Mutating a nanobody against a grapevine Copia-like domain

The target was the retrotransposon Copia-like N-terminal domain-containing protein from Vitis vinifera: MAFSSSASSNVIFAPPNIGHLVSIKLSDTNYLIWSSQIVLVLKSHDLMGFVDGFEPCPSKSLDGSLNPAYILWNKKDQCVLSWINATLSDKVLASVYGITSAREVWSSLANKFASQSRTRVHHLKRKL

The starting nanobody, numbered sequentially rather than by an antibody scheme, was: QVQLQESGGGSVQPGGSLTLSCAASGYTSSIDRMGWFRQAPGKENEGVAAITVSSGTTTYADSVKGRFTISRDNAKDTVYLRMNSLKPEDTAIYYCASSDLFTGLFGYFGYWGQGTQVTVSS

Here is the predicted structure of the unmutated complex.
């Protein structure tokens, strides 16, 4: 499904089933493995732009009415958000409760686990 | 940590060109990707262009493809954004951003510069 190239088919968006592609739930110890599985799914569906900032949200309004591009974008964004949330352990899900965009959840998770990773890298650099 | 300093912003007329540069300093060996984001008044921050340091692989937003080119100086921790055929909708504050080895592969830029203004108006 060529998501970014399918603007002409914008009437229907059918979310794919990702259950067999993401086998683990994100916990304190497995961020790299979890994120690599999610990234594979996102790339294979041309959805990486919804988490890395390269598919920006269109304006909600166009000529005084609801923008159709926004409607389609929002469906895709909420699909990605739901995939991410469904693969979070209860503890991790609680830490991102109330965030309503895929990019914000992704950034929040990366920042949480990047802080842990930077501490490990800094420690290793001191030993070298 | 990593510090980023942008330069090269300014005002141009539609159709004009500018080149932005971003110099990285600090723990630059941890940088995985460097890139540019922009924020126009009243709009969300959006990705413009990024380059993966180790491979030179580039990514562009659809709105800038064919007009903007990101490049990196092989000898330095500096990236450039050459912006051609500028339009009024390119008016924004442009931020340099970088990711580290654990987060850059996964769509996260954790270090940001202060921003440089680009204004395109007749």
């Amino acid at each position: 499904m060529a998501f970014s190239s399918s603007a002409s088919s914008n009437v229907i968006f059918a979310p794919p089933n990702i259950g067999h592609l993401v086998s683990i739930k994100l916990s304190d110890t497995n961020y790299l493995i979890w994120s690599s599985q999610i990234v594979l799914v996102l790339k294979s569906h041309d959805l990486m732009g919804f988490v890395d900032g390269f598919e920006p949200c269109p304006s909600k309004s166009l000529d005084g009415s609801l923008n159709p591009a926004y409607i389609l974008w929002n469906k895709k964004d909420q699909c990605v958000l739901s995939w991410i949330n469904a693969t979070l352990s209860d503890k991790v899900l609680a830490s991102v409760y109330g965030i309503t965009s895929a990019r914000e959840v992704w950034s929040s998770l990366a920042n949480k686990f990047a802080s842990q990773s930077r501490t490990r890298v800094h420690h290793l650099k001191r030993k070298l | 940590q990593v510090q980023l300093q942008e330069s090269g912003g300014g005002s141009v007329q539609p159709g004009g060109s500018l080149t932005l540069s971003c110099a990285a300093s600090g723990y630059t060996s941890s940088i995985d990707r460097m890139g540019w984001f922009r924020q126009a008044p009243g709009k969300e921050n959006e990705g413009v262009a990024a380059i993966t340091v180790s491979s030179g692989t580039t990514t562009y937003a659809d709105s800038v493809k064919g007009r903007f080119t990101i490049s990196r100086d092989n000898a330095k921790d500096t990236v450039y954004l050459r912006m051609n055929s500028l339009k009024p909708e390119d008016t924004a504050i442009y931020y340099c951003a970088s990711s580290d080895l654990f987060t850059g592969l996964f769509g996260y830029f954790g270090y940001w510069g202060q921003g440089t203004q680009v204004t395109v108006s007749s």

The site was mostly helical. On the target, Leu32, Ser35, Ser36 and Val39 formed a largely nonpolar patch with Trp106, bordered by Lys43 and Met48, and a helical face ran on through Ser107, Ala110, Asn111 and Ala114 to Arg118. The nanobody laid CDR3 across this surface, while its framework and CDR2 met the target's Arg103 and the loop from Gly53 to Pro56. All structures here were modeled, so every effect on binding is a prediction rather than a measurement. Each round was compared with the working design, the best one up to that point.

1. The first round combined L105M and F106M in CDR3. Leu105 had grazed the target's Val39, while Phe106 lay against Leu32, Ser35, Ser36, Val39 and Trp106, with a backbone hydrogen bond to that tryptophan. Predicted binding was essentially unchanged, and neither mutation was kept. Met105 still only brushed Val39. Met106 retained the backbone bond and the packing with Leu32, Ser35 and Val39, although the nanobody's Tyr111 lost its hydrogen bond to the target's Arg118. A flexible hydrophobic chain could apparently stand in for the ring.

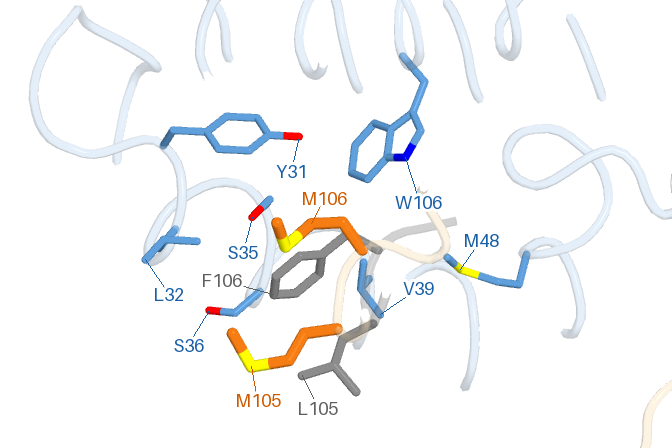
F106M and L105M near target residues including Leu32, Ser35, Val39 and Trp106, with old side chains in gray, new ones in orange and the target's residues in blue. Each close-up shows one of several predicted models, with close polar atoms joined by dashes; the discussion ignores those that don't recur across predictions.

2. Y111F removed the hydroxyl from a nanobody tyrosine that had leaned on the target's Arg118 and hydrogen-bonded to it. This left predicted binding about where it was, and the tyrosine stayed. Phe111 made no lasting contact with the target, which suggested that the original interaction contributed little.

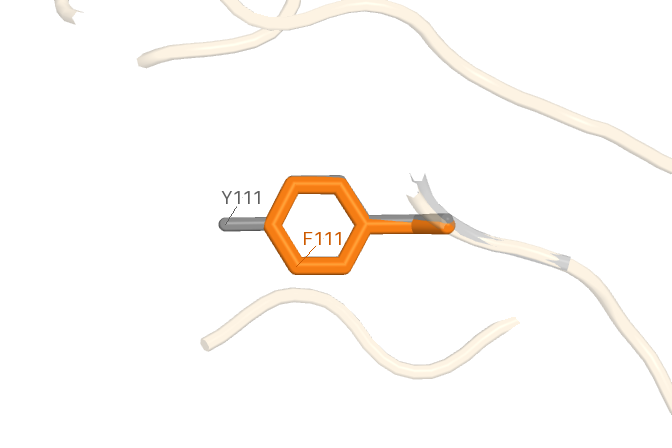
Y111F, with the old binder laid onto the new pose and no target residue near enough to draw.

3. L105M was next tried alone, replacing the leucine that skimmed the target's Val39. Again predicted binding was unchanged, so the mutation was set aside. Met105 reached Met48 as well as Val39, but touched both only lightly. Exchanging one aliphatic side chain for another probably buried little extra surface.

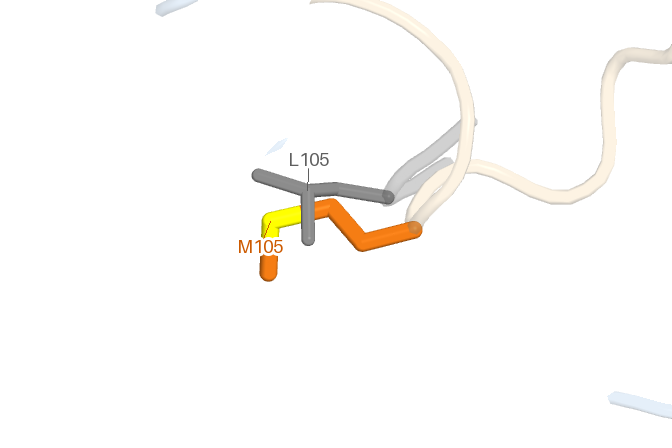
L105M, with no target residue close enough to be shown.

4. F102N put a small amide in place of a CDR3 ring that had rested on the target's Leu32 and Val121. The change made no real difference to predicted binding and was not adopted. Asn102 had no stable partner on the target, so the ring's packing seemed dispensable in this design.

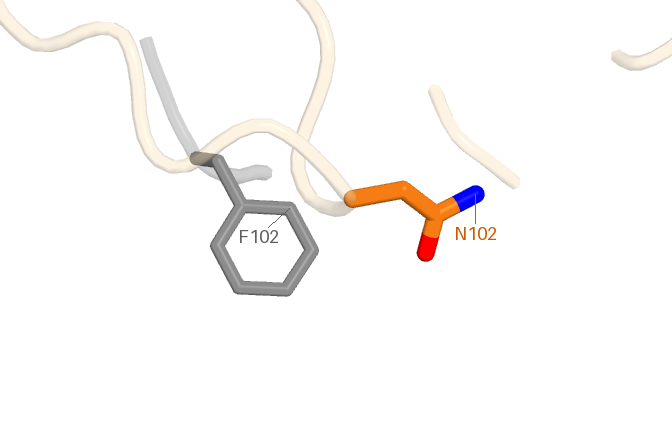
F102N, with the old binder superposed on the new pose and no target residue within drawing range.

5. This round paired G107D with Y111W. Gly107 had sat in light contact with the target's Met48, Val51, Asp52 and Trp106, and Tyr111 had engaged Arg118. Predicted binding was reduced, and both mutations were dropped. The variant could not be placed reliably on the target. An aspartate may have crowded the space around the glycine or been repelled by Asp52, but its effect could not be separated from that of the larger ring at 111.

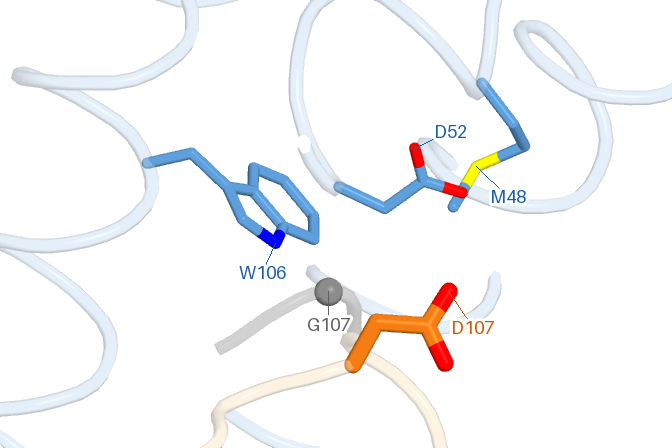
G107D beside the target's Met48, Asp52 and Trp106.

6. T103S took a methyl group from the CDR3 threonine that sat against the target's Ala114. The result was reduced predicted binding, and Thr103 remained. No trustworthy pose emerged. The methyl may have supplied a useful nonpolar contact with the alanine, or helped to hold the loop in shape.

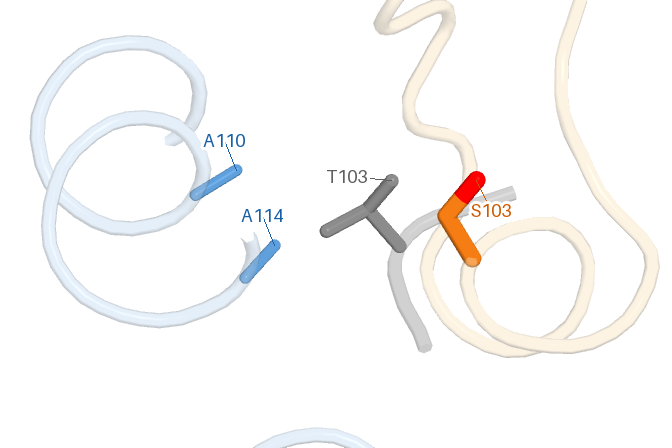
T103S next to the target's Ala110 and Ala114.

7. T103F placed an aromatic ring at the same position, where threonine met the target's Ala114. Predicted binding held steady, and the working design stayed as it was. Phe103 made only glancing contact with Ala114. Taken with the serine, this suggested that the position needed some nonpolar bulk but gained nothing from more.

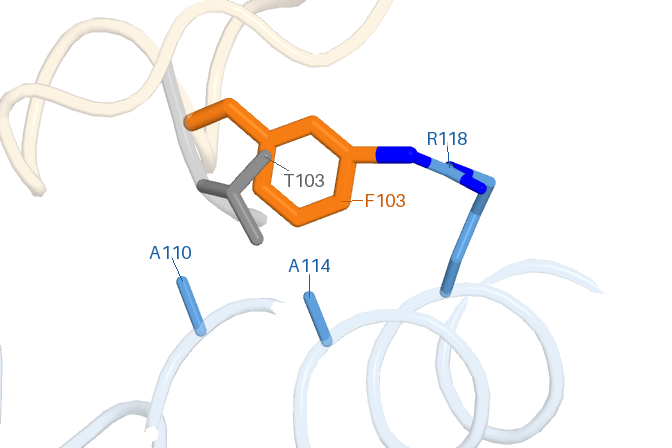
T103F with the target's Ala110, Ala114 and Arg118.

8. F106V shortened the side chain that had spread over the target's Leu32, Ser35, Ser36, Val39 and Trp106. Predicted binding was greatly improved, and this became the working design. Val106 kept the backbone hydrogen bond and nestled against Trp106. The nanobody's Phe102 left Val121 and gained the target's Tyr31, while Tyr111 stopped packing against Arg118. Since valine touched less of the target than phenylalanine had, contact area at this position did not explain the gain. A compact, branched residue may have let the loop seat better than either the ring or the methionine of round 1.

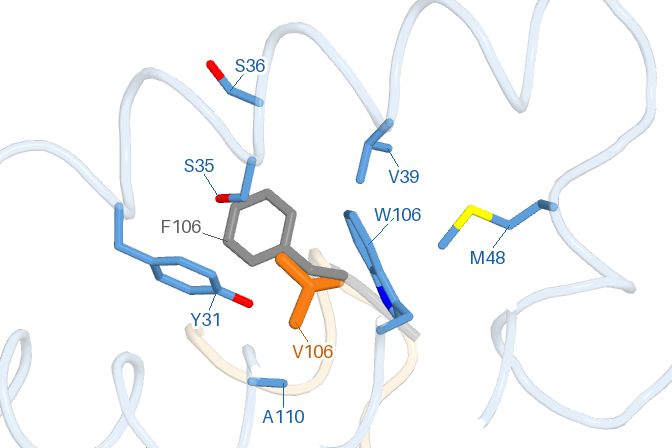
F106V among the target's Tyr31, Ser35, Ser36, Val39, Met48, Trp106 and Ala110.

9. Two alanines went in together, T59A and D100A. Thr59 in CDR2 had contacted the target's Phe54, and Asp100 in CDR3 had lain against Arg118 in a salt bridge. Predicted binding was sharply reduced, so the pair was discarded. The model gave no dependable arrangement of the complex. Losing the charge pair was a plausible cause, though this round could not distinguish it from the change at Thr59.

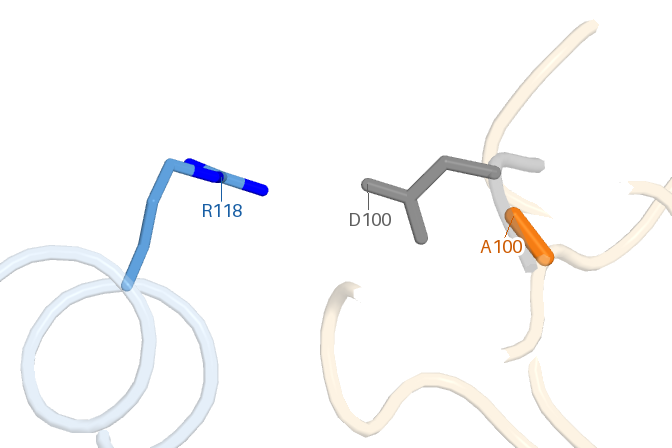
D100A opposite the target's Arg118.

10. S54G was combined with V106F. The nanobody's Ser54 had no consistent target contact, whereas Val106 packed against Trp106 and bonded to it through the backbone. The combination reduced predicted binding by a wide margin and was not kept. Gly54 also stayed clear of the target. Phe106 kept the backbone bond and returned to Leu32, Ser35, Ser36 and Val39, but Phe102 lost the target's Tyr31 and Tyr108 lost Ser107. This looked like round 8 in reverse, although a cost from the glycine could not be excluded.

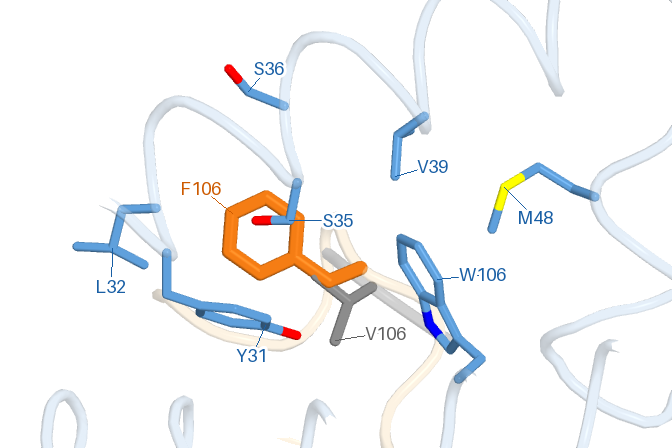
V106F facing target residues including Leu32, Ser35, Ser36, Val39 and Trp106.

11. L105Y introduced an aromatic residue where leucine had only brushed the target's Val39 and Met48. Predicted binding was much the same, and the working design kept its leucine. Tyr105 settled against Ser36 and Val39, but this firmer contact was evidently not enough to matter on its own.

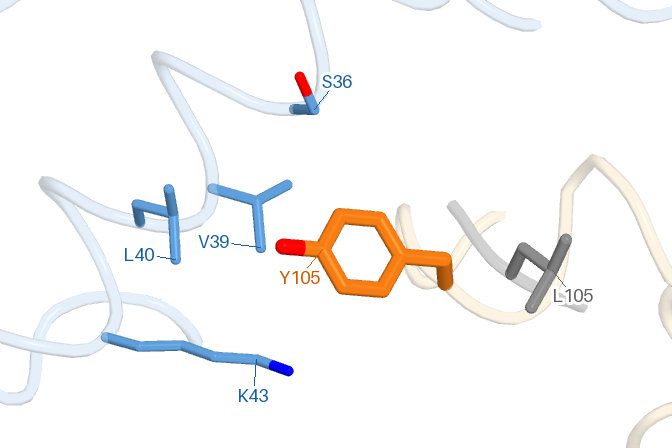
L105Y alongside the target's Ser36, Val39, Lys43 and Leu40.

12. D100G removed the side chain that formed the salt bridge with the target's Arg118. Predicted binding was strongly reduced, and the aspartate was retained. No convincing pose was found. This single mutation showed that position 100 mattered in its own right, though glycine could have loosened the loop as well as removing the charge.

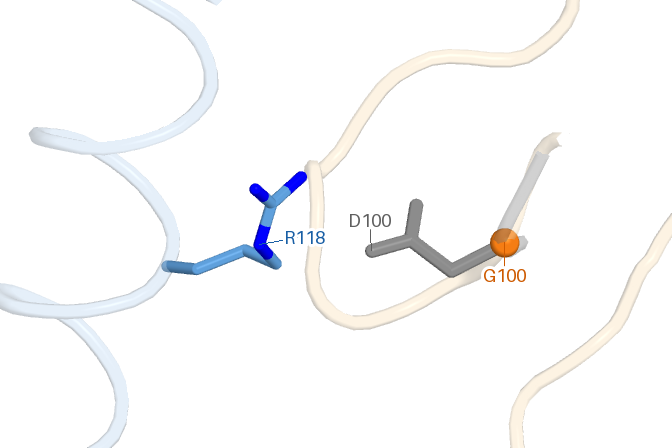
D100G and the target's Arg118, with the variant laid onto the earlier design's pose.

13. F102D and V106F were tested together. Phe102 by now lay against the target's Tyr31, Leu32, Ala114 and Ser117, and Val106 against Trp106. A large reduction in predicted binding followed, and neither was carried forward. The nanobody shifted on the target, leaving Asp102 against Val121 and Phe106 on Ser35, Ser36 and Val39 with its backbone bond intact. Tyr108 again lost the target's Ser107. The restored ring was a likely contributor, and a carboxylate may have been ill suited to the mostly nonpolar surface that Phe102 had covered.

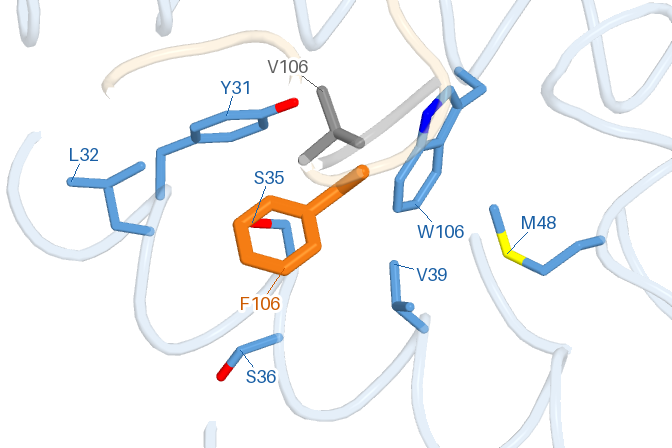
V106F with nearby target residues, among them Ser35, Ser36, Val39 and Trp106.

14. L105F and V106E changed adjacent residues, the leucine that grazed the target's Val39 and Met48 and the valine on Trp106. Predicted binding was effectively unchanged, and the pair was not adopted. The contacts, however, were rearranged. Phe105 lay among Tyr31, Trp34, Ser35, Trp106, Leu109, Ala110 and Phe113, while the nanobody's Phe102 lost Tyr31. Glu106 kept the backbone bond, ran along Val39 and Met48, and formed a salt bridge with Lys43. The loop seemed to have found an equally good alternative, with the ring covering the hydrophobic patch and the charge directed toward the lysine.

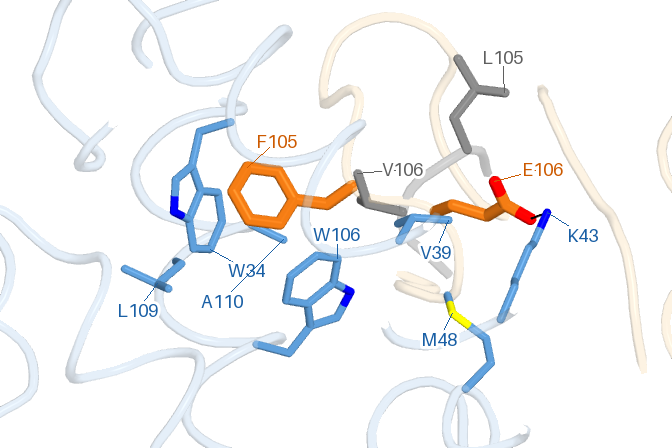
V106E and L105F with the target's Trp34, Val39, Lys43, Met48, Trp106, Leu109 and Ala110.

15. D100N exchanged the carboxylate paired with the target's Arg118 for an amide of nearly the same shape. Predicted binding was heavily reduced, and Asp100 stayed. The variant had no well-defined position on the target. Because asparagine preserved the size but not the charge, the salt bridge became the likeliest explanation for all the losses at this position.

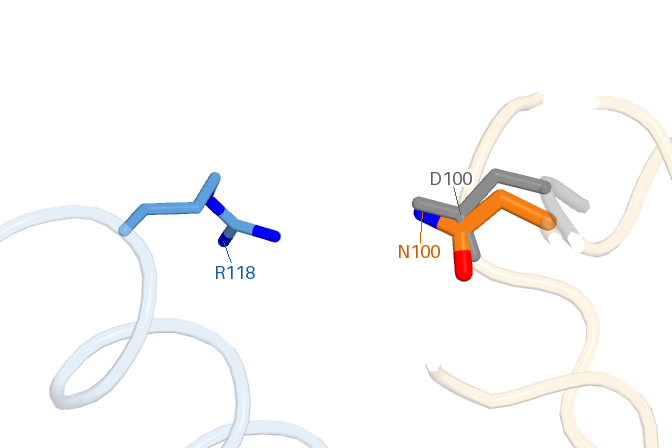
D100N beside the target's Arg118.

16. F102L was combined with L105Y. Phe102 had covered the target's Tyr31, Leu32, Ala114 and Ser117, and Leu105 had lightly touched Val39 and Met48. Predicted binding was improved, and both mutations entered the working design. Leu102 gave up Tyr31 but held the other contacts, and Tyr105 rested on Ser36 and Val39. Asp100 packed less closely with Arg118 yet kept its salt bridge. As L105Y alone had been neutral, the gain appeared to need Leu102, by itself or together with the tyrosine. Leucine may have fitted between the helices more comfortably than the ring while remaining hydrophobic.

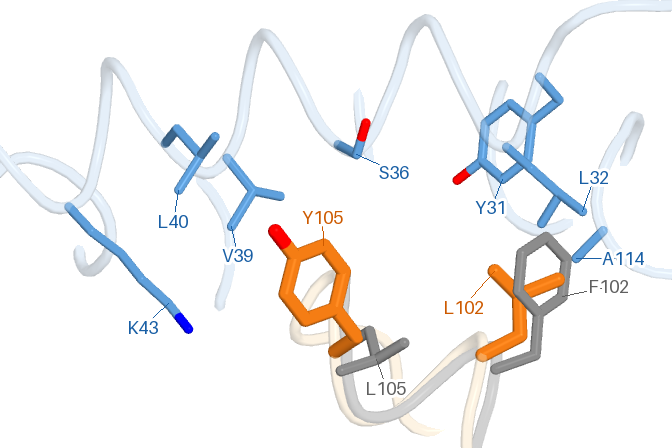
F102L and L105Y with target residues including Tyr31, Leu32, Ser36, Val39 and Ala114.

17. Y108R replaced a CDR3 tyrosine that had lain along the target's Ser107, Ala110 and Asn111 and hydrogen-bonded to the asparagine. This reduced predicted binding severely, so the tyrosine was kept. The complex could no longer be modeled with confidence. A flexible, charged arginine was probably a poor substitute for a flat ring against this uncharged stretch of helix.

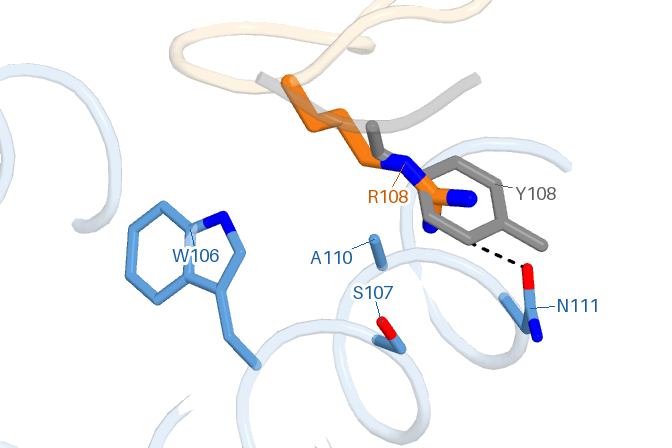
Y108R near the target's Trp106, Ser107, Ala110 and Asn111.

18. Y105E put a carboxylate where the tyrosine had rested on the target's Ser36 and Val39. Predicted binding showed no clear change, and the working design retained Tyr105. Glu105 traded that packing for a salt bridge with Lys43. The two interactions seemed to be of similar value, consistent with the tolerance this position had shown throughout.

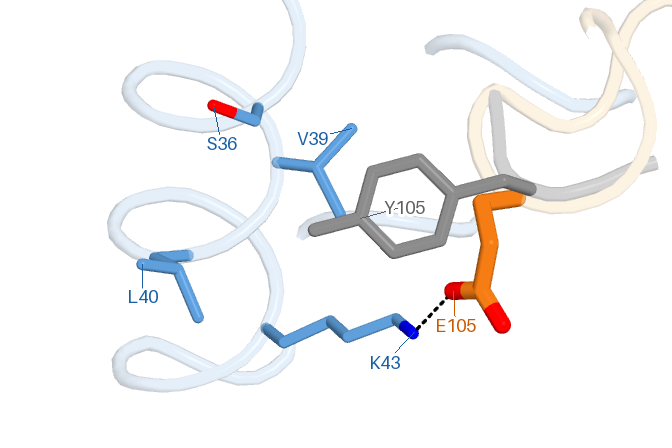
Y105E with the target's Ser36, Val39, Leu40 and Lys43.

The best design came from round 16 and carried F102L, L105Y and F106V. Its predicted binding was greatly improved over the start, though the modeled interface was only moderately confident.

Its sequence was: QVQLQESGGGSVQPGGSLTLSCAASGYTSSIDRMGWFRQAPGKENEGVAAITVSSGTTTYADSVKGRFTISRDNAKDTVYLRMNSLKPEDTAIYYCASSDLLTGYVGYFGYWGQGTQVTVSS

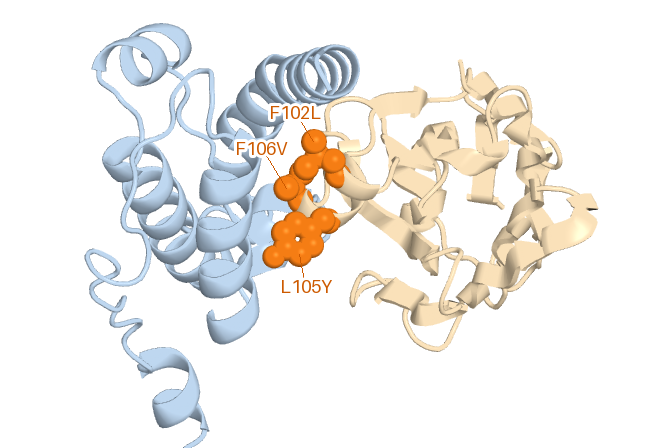
The whole final complex, with the target in pale blue, the nanobody in pale orange and the side chains that differ from the start as orange spheres.

For this target, the predictions favored a CDR3 with an aspartate at 100 to pair with Arg118, a tyrosine at 108 to cover Ala110 and hydrogen-bond to Asn111, and a compact valine at 106 against Val39 and the target's Trp106. They also favored leucine at 102, alongside Tyr105, to meet Leu32, Ala114 and Ser117. Position 103 needed some nonpolar bulk near Ala114, whereas 105 accepted aliphatic, aromatic or acidic residues. Reaching Lys43 with a glutamate was tolerated but brought no net gain. Outside CDR3, the nanobody's Asn45, Glu46, Gly47, Ala50 and Thr59 held the target's Arg103 and the loop around Phe54, though none was tested alone. The predictions argued against removing the charge at 100, restoring phenylalanine at 106, shrinking 103 to serine or putting arginine at 108. Aspartate at 102 or 107 was also suspect, but each was tried only with another mutation.